Mutations at the interface of a nanobody and a DUF4242 domain

The target was a DUF4242 domain-containing protein from Natrialbaceae, possibly a single domain of it: MSEPELEDFLILRDLDEPLSGETFEAAAEGSVDAVQDLKDEGVGIRWVKSDVRTQQDGAVVGTVCHFQAEDEDTLYKHADRAGLPVTRIDRHGKTLANE

The starting binder was a nanobody of 126 residues, numbered here sequentially rather than by an antibody scheme: QVQLQESGGGLVAAGGSLRLSCAASGNTSSIRYVGWYRQAPGKERELVASIGAFANRYYADSVKGRFTISRDNAKNTVYLAMASLKPEDTAVYYCAARDPTPDPEDYRSASAWNYWGQGTQVTVSS

The site comprised helical target residues, including F24, A27, D33, D37, K77, D80 and R81, and loop residues around L15–L19 and G83–P85. At the outset, the binder's CDR2 placed F54 among hydrophobic side chains and hydrogen bonded to the target backbone, while charged residues from all three CDRs formed salt bridges. All structures were modelled, so every effect on binding is a prediction rather than a measurement.

The N56P mutant was built from the starting design and was predicted to be the weaker binder. In CDR2, N56 had hydrogen bonded to the backbone of target G83 and rested against P85. Proline cannot donate a hydrogen bond and restricts the loop, either of which may explain why no reliable complex emerged.

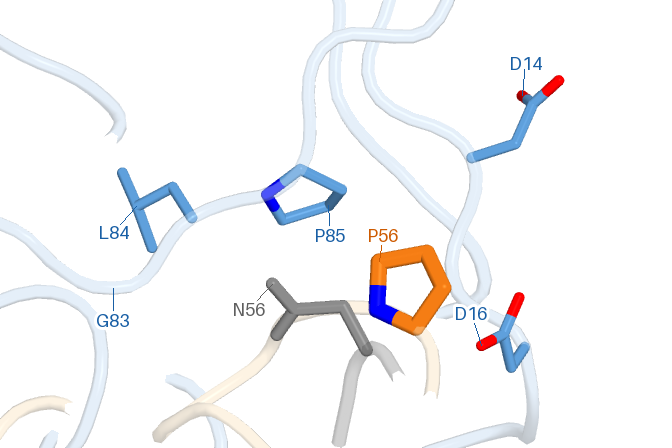
N56P laid onto the earlier design's pose near target D16, G83 and P85, with the old side chain gray, the new one orange and target residues blue. In every panel, a dashed line is a polar contact in that particular model; some don't hold up in repeat predictions, and the text doesn't count them.

V34M+R57K was expected to hurt binding. V34 in CDR1 had no stable contact, whereas R57 in CDR2 had a backbone hydrogen bond to target D16 and a salt bridge with E17. The mutant could not be placed with confidence. Lysine preserves the charge, and the cost could not be assigned to either mutation.

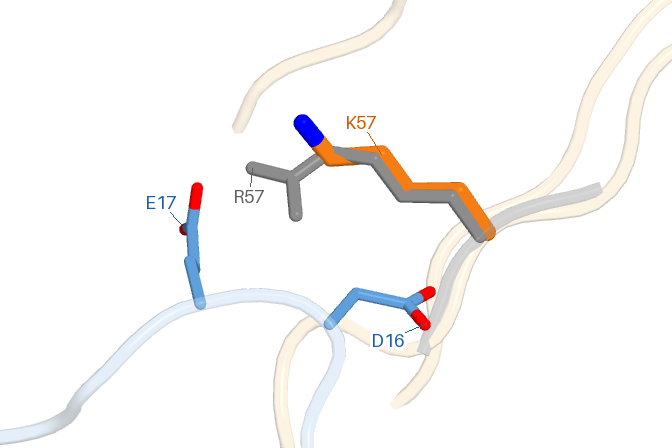
R57K beside target D16 and E17.

For S30R+Y33W, computed binding was far stronger than that of the starting design. Both positions lie in CDR1. W33 kept the tyrosine's packing on target G83 and added a hydrogen bond to the backbone of D80, presumably through its indole NH. R30 brought a positive charge just within reach of target D33 and D37, where serine had made no lasting contact. Either change could have outweighed the loss of the salt bridge from binder D103 to target K77. Both were carried forward.

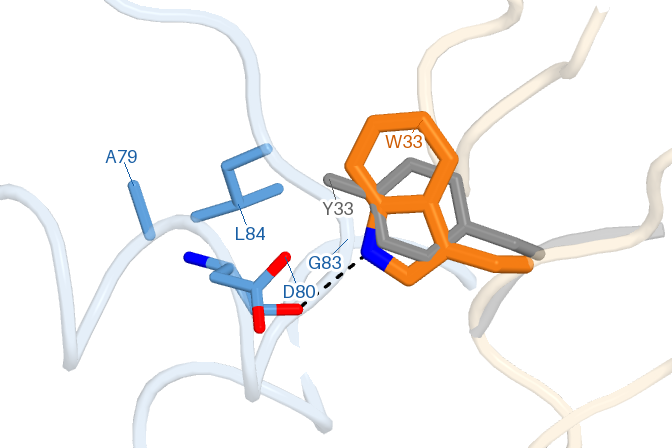
Y33W with target A79, D80, G83 and L84.

F54N+Y107W, built from this new best design, was predicted to be a much weaker binder. F54 had occupied a pocket of target L15, L19, F24, A27, A28, L84 and P85, and Y107 in CDR3 had lain against D80. The mutant had no dependable pose. A small polar amide is a poor match for such a pocket, making F54N the likelier cause, although it was not tested alone.

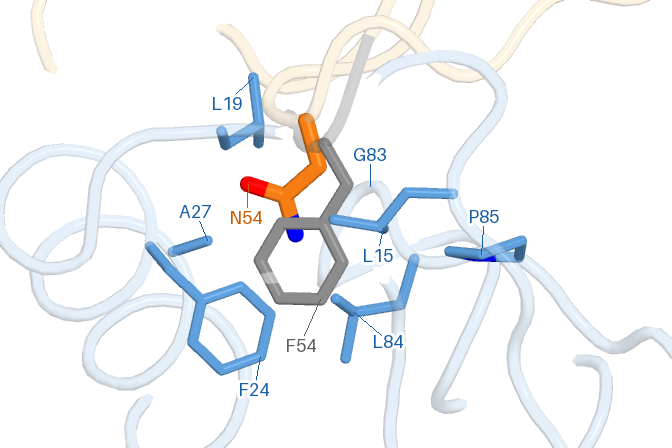
F54N among target L15, L19, F24, A27, L84 and P85.

R98Q+R108K, both in CDR3, hurt predicted binding. Neutral glutamine gave up the salt bridge from R98 to target D80 and made no steady contact in its place. Position 108 stayed off the target with either side chain, so the lost charge pair was the more plausible explanation.

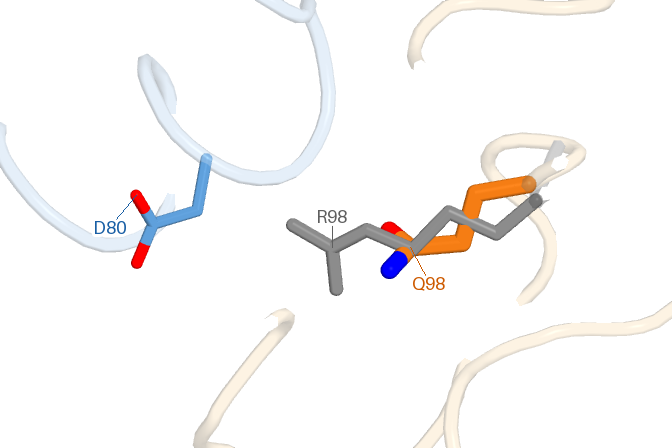
R98Q beside target D80.

With N56F, modelled binding fell far below that of the best design so far. The asparagine's hydrogen bond to target G83 and its packing on P85 gave way to an uncertain pose. A phenyl ring offers no donor and was probably too bulky to sit against this loop.

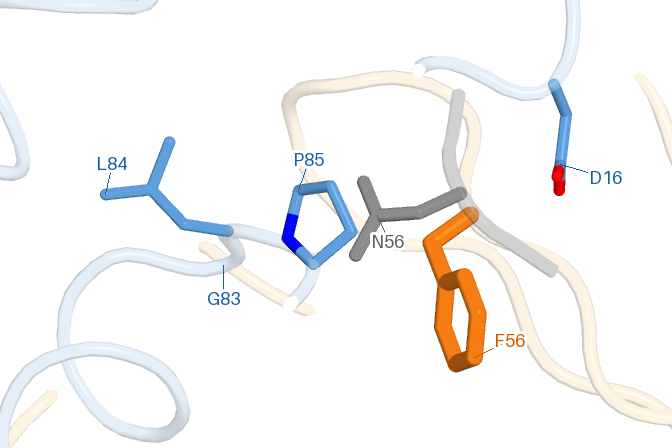
N56F near target D16, G83, L84 and P85.

The Y107P+A110P mutant was predicted to be the stronger binder. P107 only grazed target D80, on which the tyrosine had packed, and position 110 made no stable contact before or after. Elsewhere in CDR3, D103 gained a salt bridge with target R81. The prolines may have stiffened the loop in a favorable shape, though their contributions could not be separated. Both were retained.

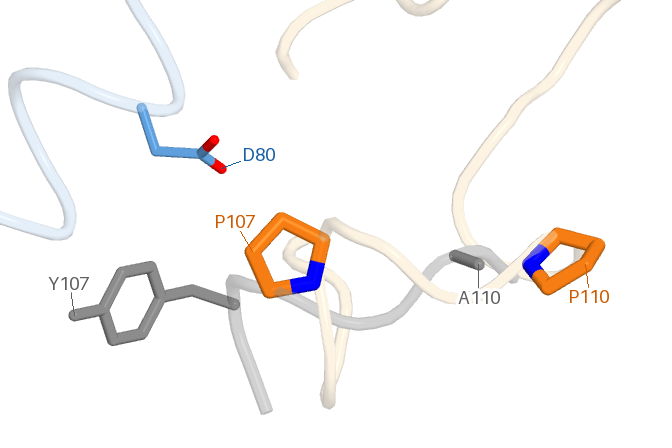
Y107P+A110P near target D80, with the old binder laid onto the new pose.

A55G+R57T left expected binding about unchanged. In CDR2, A55 had packed on target E17, and R57 had formed a salt bridge with E17 and a backbone hydrogen bond to D16. The smaller replacements merely brushed D16. This edge of the interface therefore seemed to contribute little on balance, perhaps because exposed charges are already well solvated. The mutations were not kept.

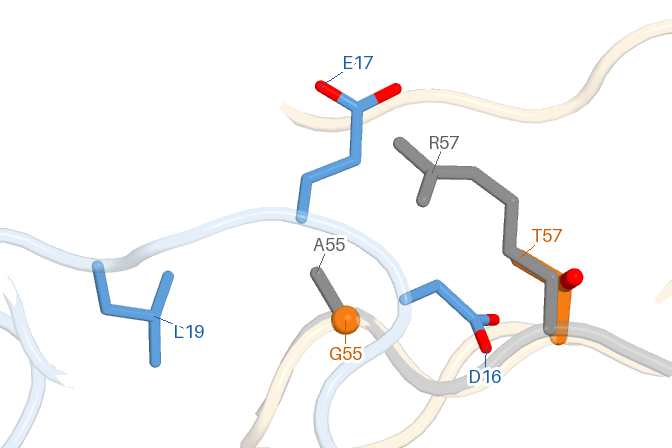
A55G+R57T beside target D16, E17 and L19.

For F54W, predicted binding was on par with that of the best design so far. Tryptophan kept most of the phenylalanine's hydrophobic partners, lost target A28, and reached R13 and T63. The pocket apparently accommodated the larger ring without rewarding it, and phenylalanine stayed.

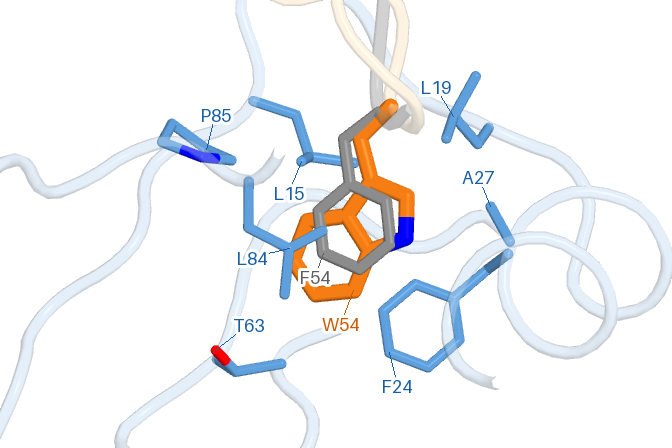
F54W among target L15, L19, F24, A27, T63, L84 and P85.

The F54L mutant was computed to be the stronger binder and was carried forward. Leucine still packed on target L15, L19, F24, A27, L84 and P85, giving up only A28. The pocket thus seemed to need hydrophobicity but not aromaticity. A compact, branched side chain may fit with less strain, although the contacts alone did not account for the gain.

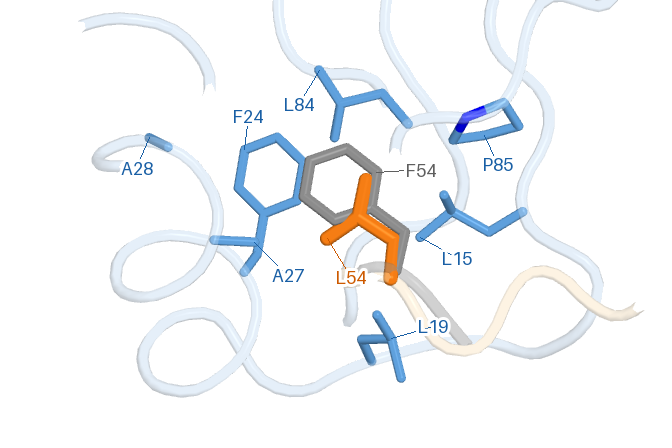
F54L among target L15, L19, F24, A27, A28, L84 and P85.

G52L was predicted to hurt binding severely. Leucine packed on target G83 and P85, where this CDR2 glycine had only skimmed G83. However, binder N56 lost its hydrogen bond to G83 and turned to L15 and the backbone of D14 and D16. The added bulk apparently displaced N56, and the new contacts did not compensate.

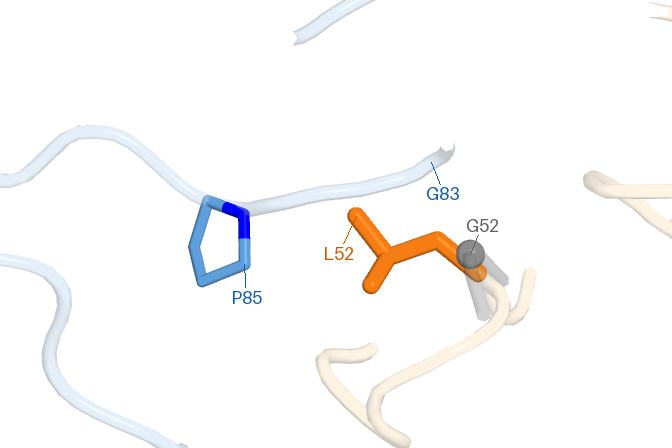
G52L beside target G83 and P85.

For A53N+P100Q, modelled binding was weaker than that of the best design so far. In CDR2, N53 kept the alanine's backbone-to-backbone hydrogen bond with target G83 and traded packing on G83 for packing on A27 and a hydrogen bond to the A82 backbone. In CDR3, Q100 lay against target R81 as proline had. These contacts did not explain the decline; burial of a polar group or a looser CDR3 might.

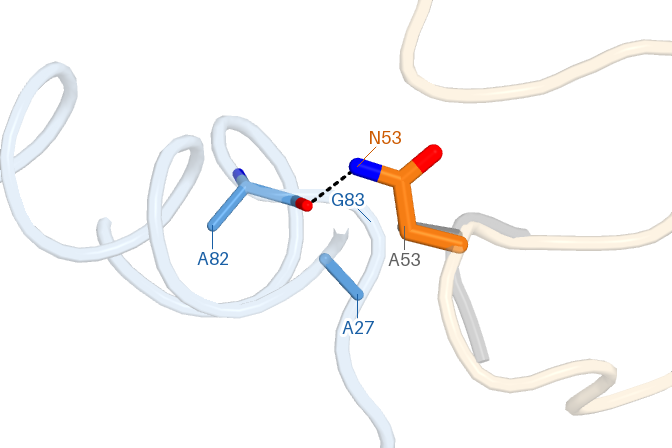
A53N with target A27, A82 and G83.

The N56S+D103N mutant was predicted to be a far weaker binder. Serine still touched target P85 but lost the hydrogen bond to G83, probably being too short. N103 replaced the aspartate's salt bridges to target K77 and R81 with hydrogen bonds to the K77 backbone and to R81. Binder W33 and P100 gained contacts with target D80, and L54 a backbone hydrogen bond with G83, but A53 no longer packed on G83, nor L54 on P85. Either mutation could have driven the loss.

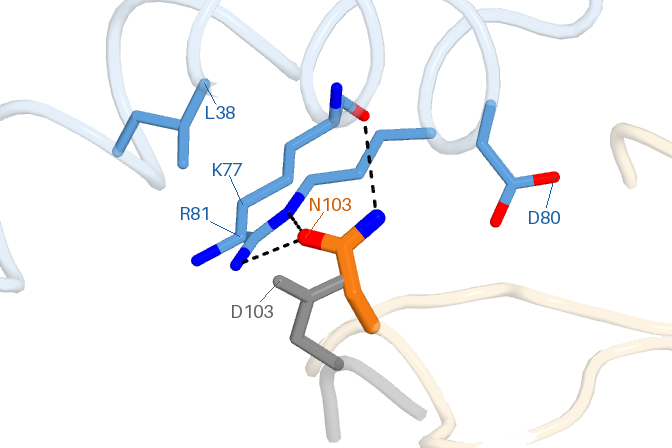
D103N with target L38, K77, D80 and R81.

R32H+W33T, in CDR1, sharply reduced expected binding. Histidine kept the arginine's packing on target G30 and A82 but not its salt bridge with D33. Threonine lost the tryptophan's hydrogen bond to the target D80 backbone and scarcely reached G83, on which binder A53 also ceased to pack. Both replacements were probably too short, and the histidine would be mostly uncharged, but their effects were not separated.

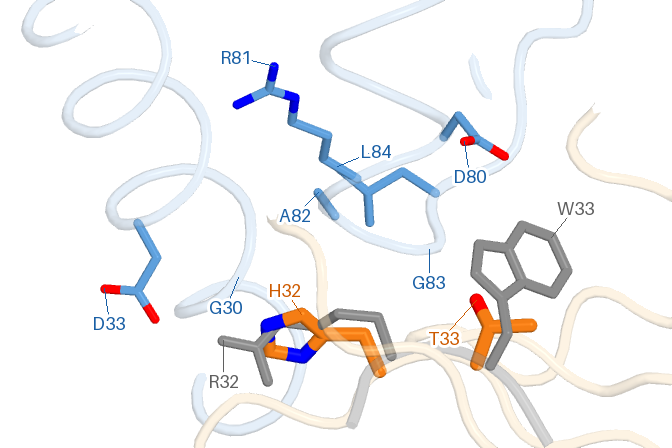
R32H+W33T with target G30, D33, D80, A82 and G83.

With D99L, computed binding exceeded that of the best design so far, and the mutation was kept. Neither side chain at this CDR3 position made steady contact, but binder T101 now packed on target R81. The effect was presumably indirect, through a change in loop shape or the removal of a negative charge facing a largely acidic protein.

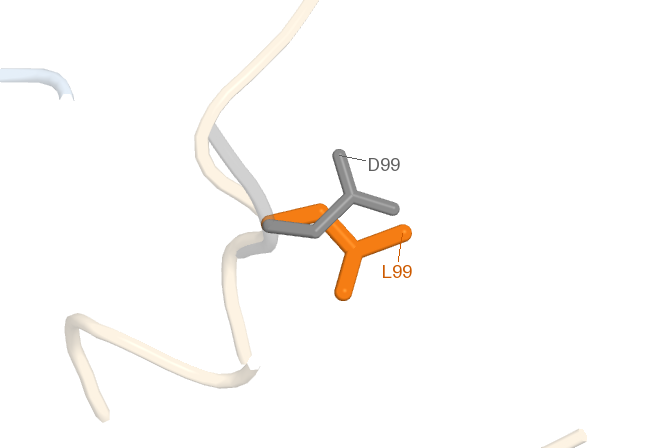
D99L, with no target residue close enough to be drawn.

The N56D mutant was predicted to be a much weaker binder. Aspartate still packed on target P85 but lost the hydrogen bond to the G83 backbone. Because it nearly matches asparagine in shape, the result pointed to a need for the amide donor, possibly compounded by repulsion from the target's nearby acidic residues.

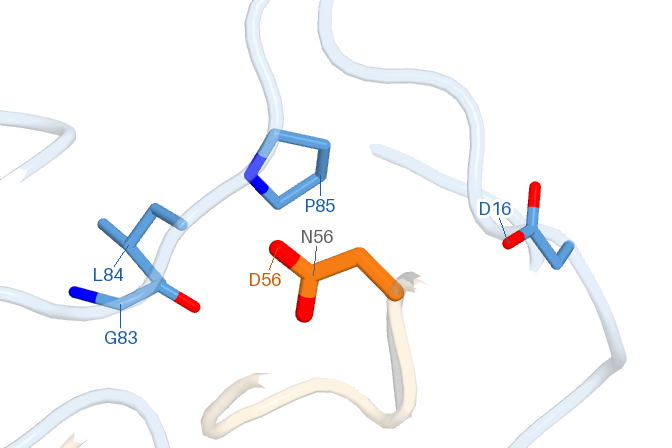
N56D near target D16, G83, L84 and P85.

R30D+N56F greatly impaired predicted binding. By this stage binder R30 formed salt bridges with target D33 and D37, which an aspartate would be expected to repel, and N56 still bonded to G83. No credible pose was obtained. Since N56F alone had already been very damaging, the cost of the charge reversal remained unknown.

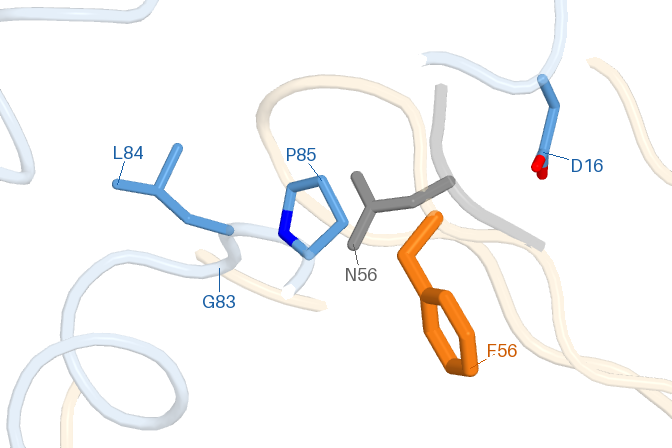
N56F laid onto the earlier design's pose near target D16, G83, L84 and P85.

The best design overall carried S30R+Y33W+F54L+D99L+Y107P+A110P. It had a confidently modelled interface and was predicted to bind far more strongly than the starting nanobody. Its sequence was: QVQLQESGGGLVAAGGSLRLSCAASGNTSRIRWVGWYRQAPGKERELVASIGALANRYYADSVKGRFTISRDNAKNTVYLAMASLKPEDTAVYYCAARLPTPDPEDPRSPSAWNYWGQGTQVTVSS

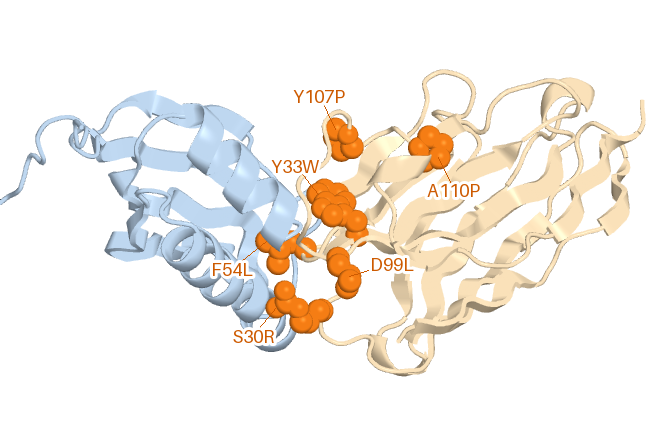
The final complex, with the target pale blue, the binder pale orange and side chains that differ from the start as orange spheres.

The predictions favored a binder that filled the target's L15, L19, F24 and L84 pocket with a hydrophobic residue at position 54, leucine doing better than either aromatic tried. They also favored hydrogen bonds to the target backbone around G83, from the side chain of N56, the main chain of A53 and the large W33 ring, with glycine at 52 leaving room. Asparagine at 56 had the clearest support, as every replacement tried, alone or paired, lowered predicted binding.

Around this core, the models favored complementary charges, although the evidence came from paired mutations: binder R30 and R32 against target D33 and D37, R98 against D80, and D103 against K77 and R81. Leucine at 99 and the prolines at 107 and 110 appeared to help indirectly, while binder positions 55 and 57 tolerated smaller residues together. The predictions argued against bulk at 52, loss of the amide at 56 and, less directly, a polar residue at 54, shorter side chains at 32 and 33, or neutral ones at 98 and 103.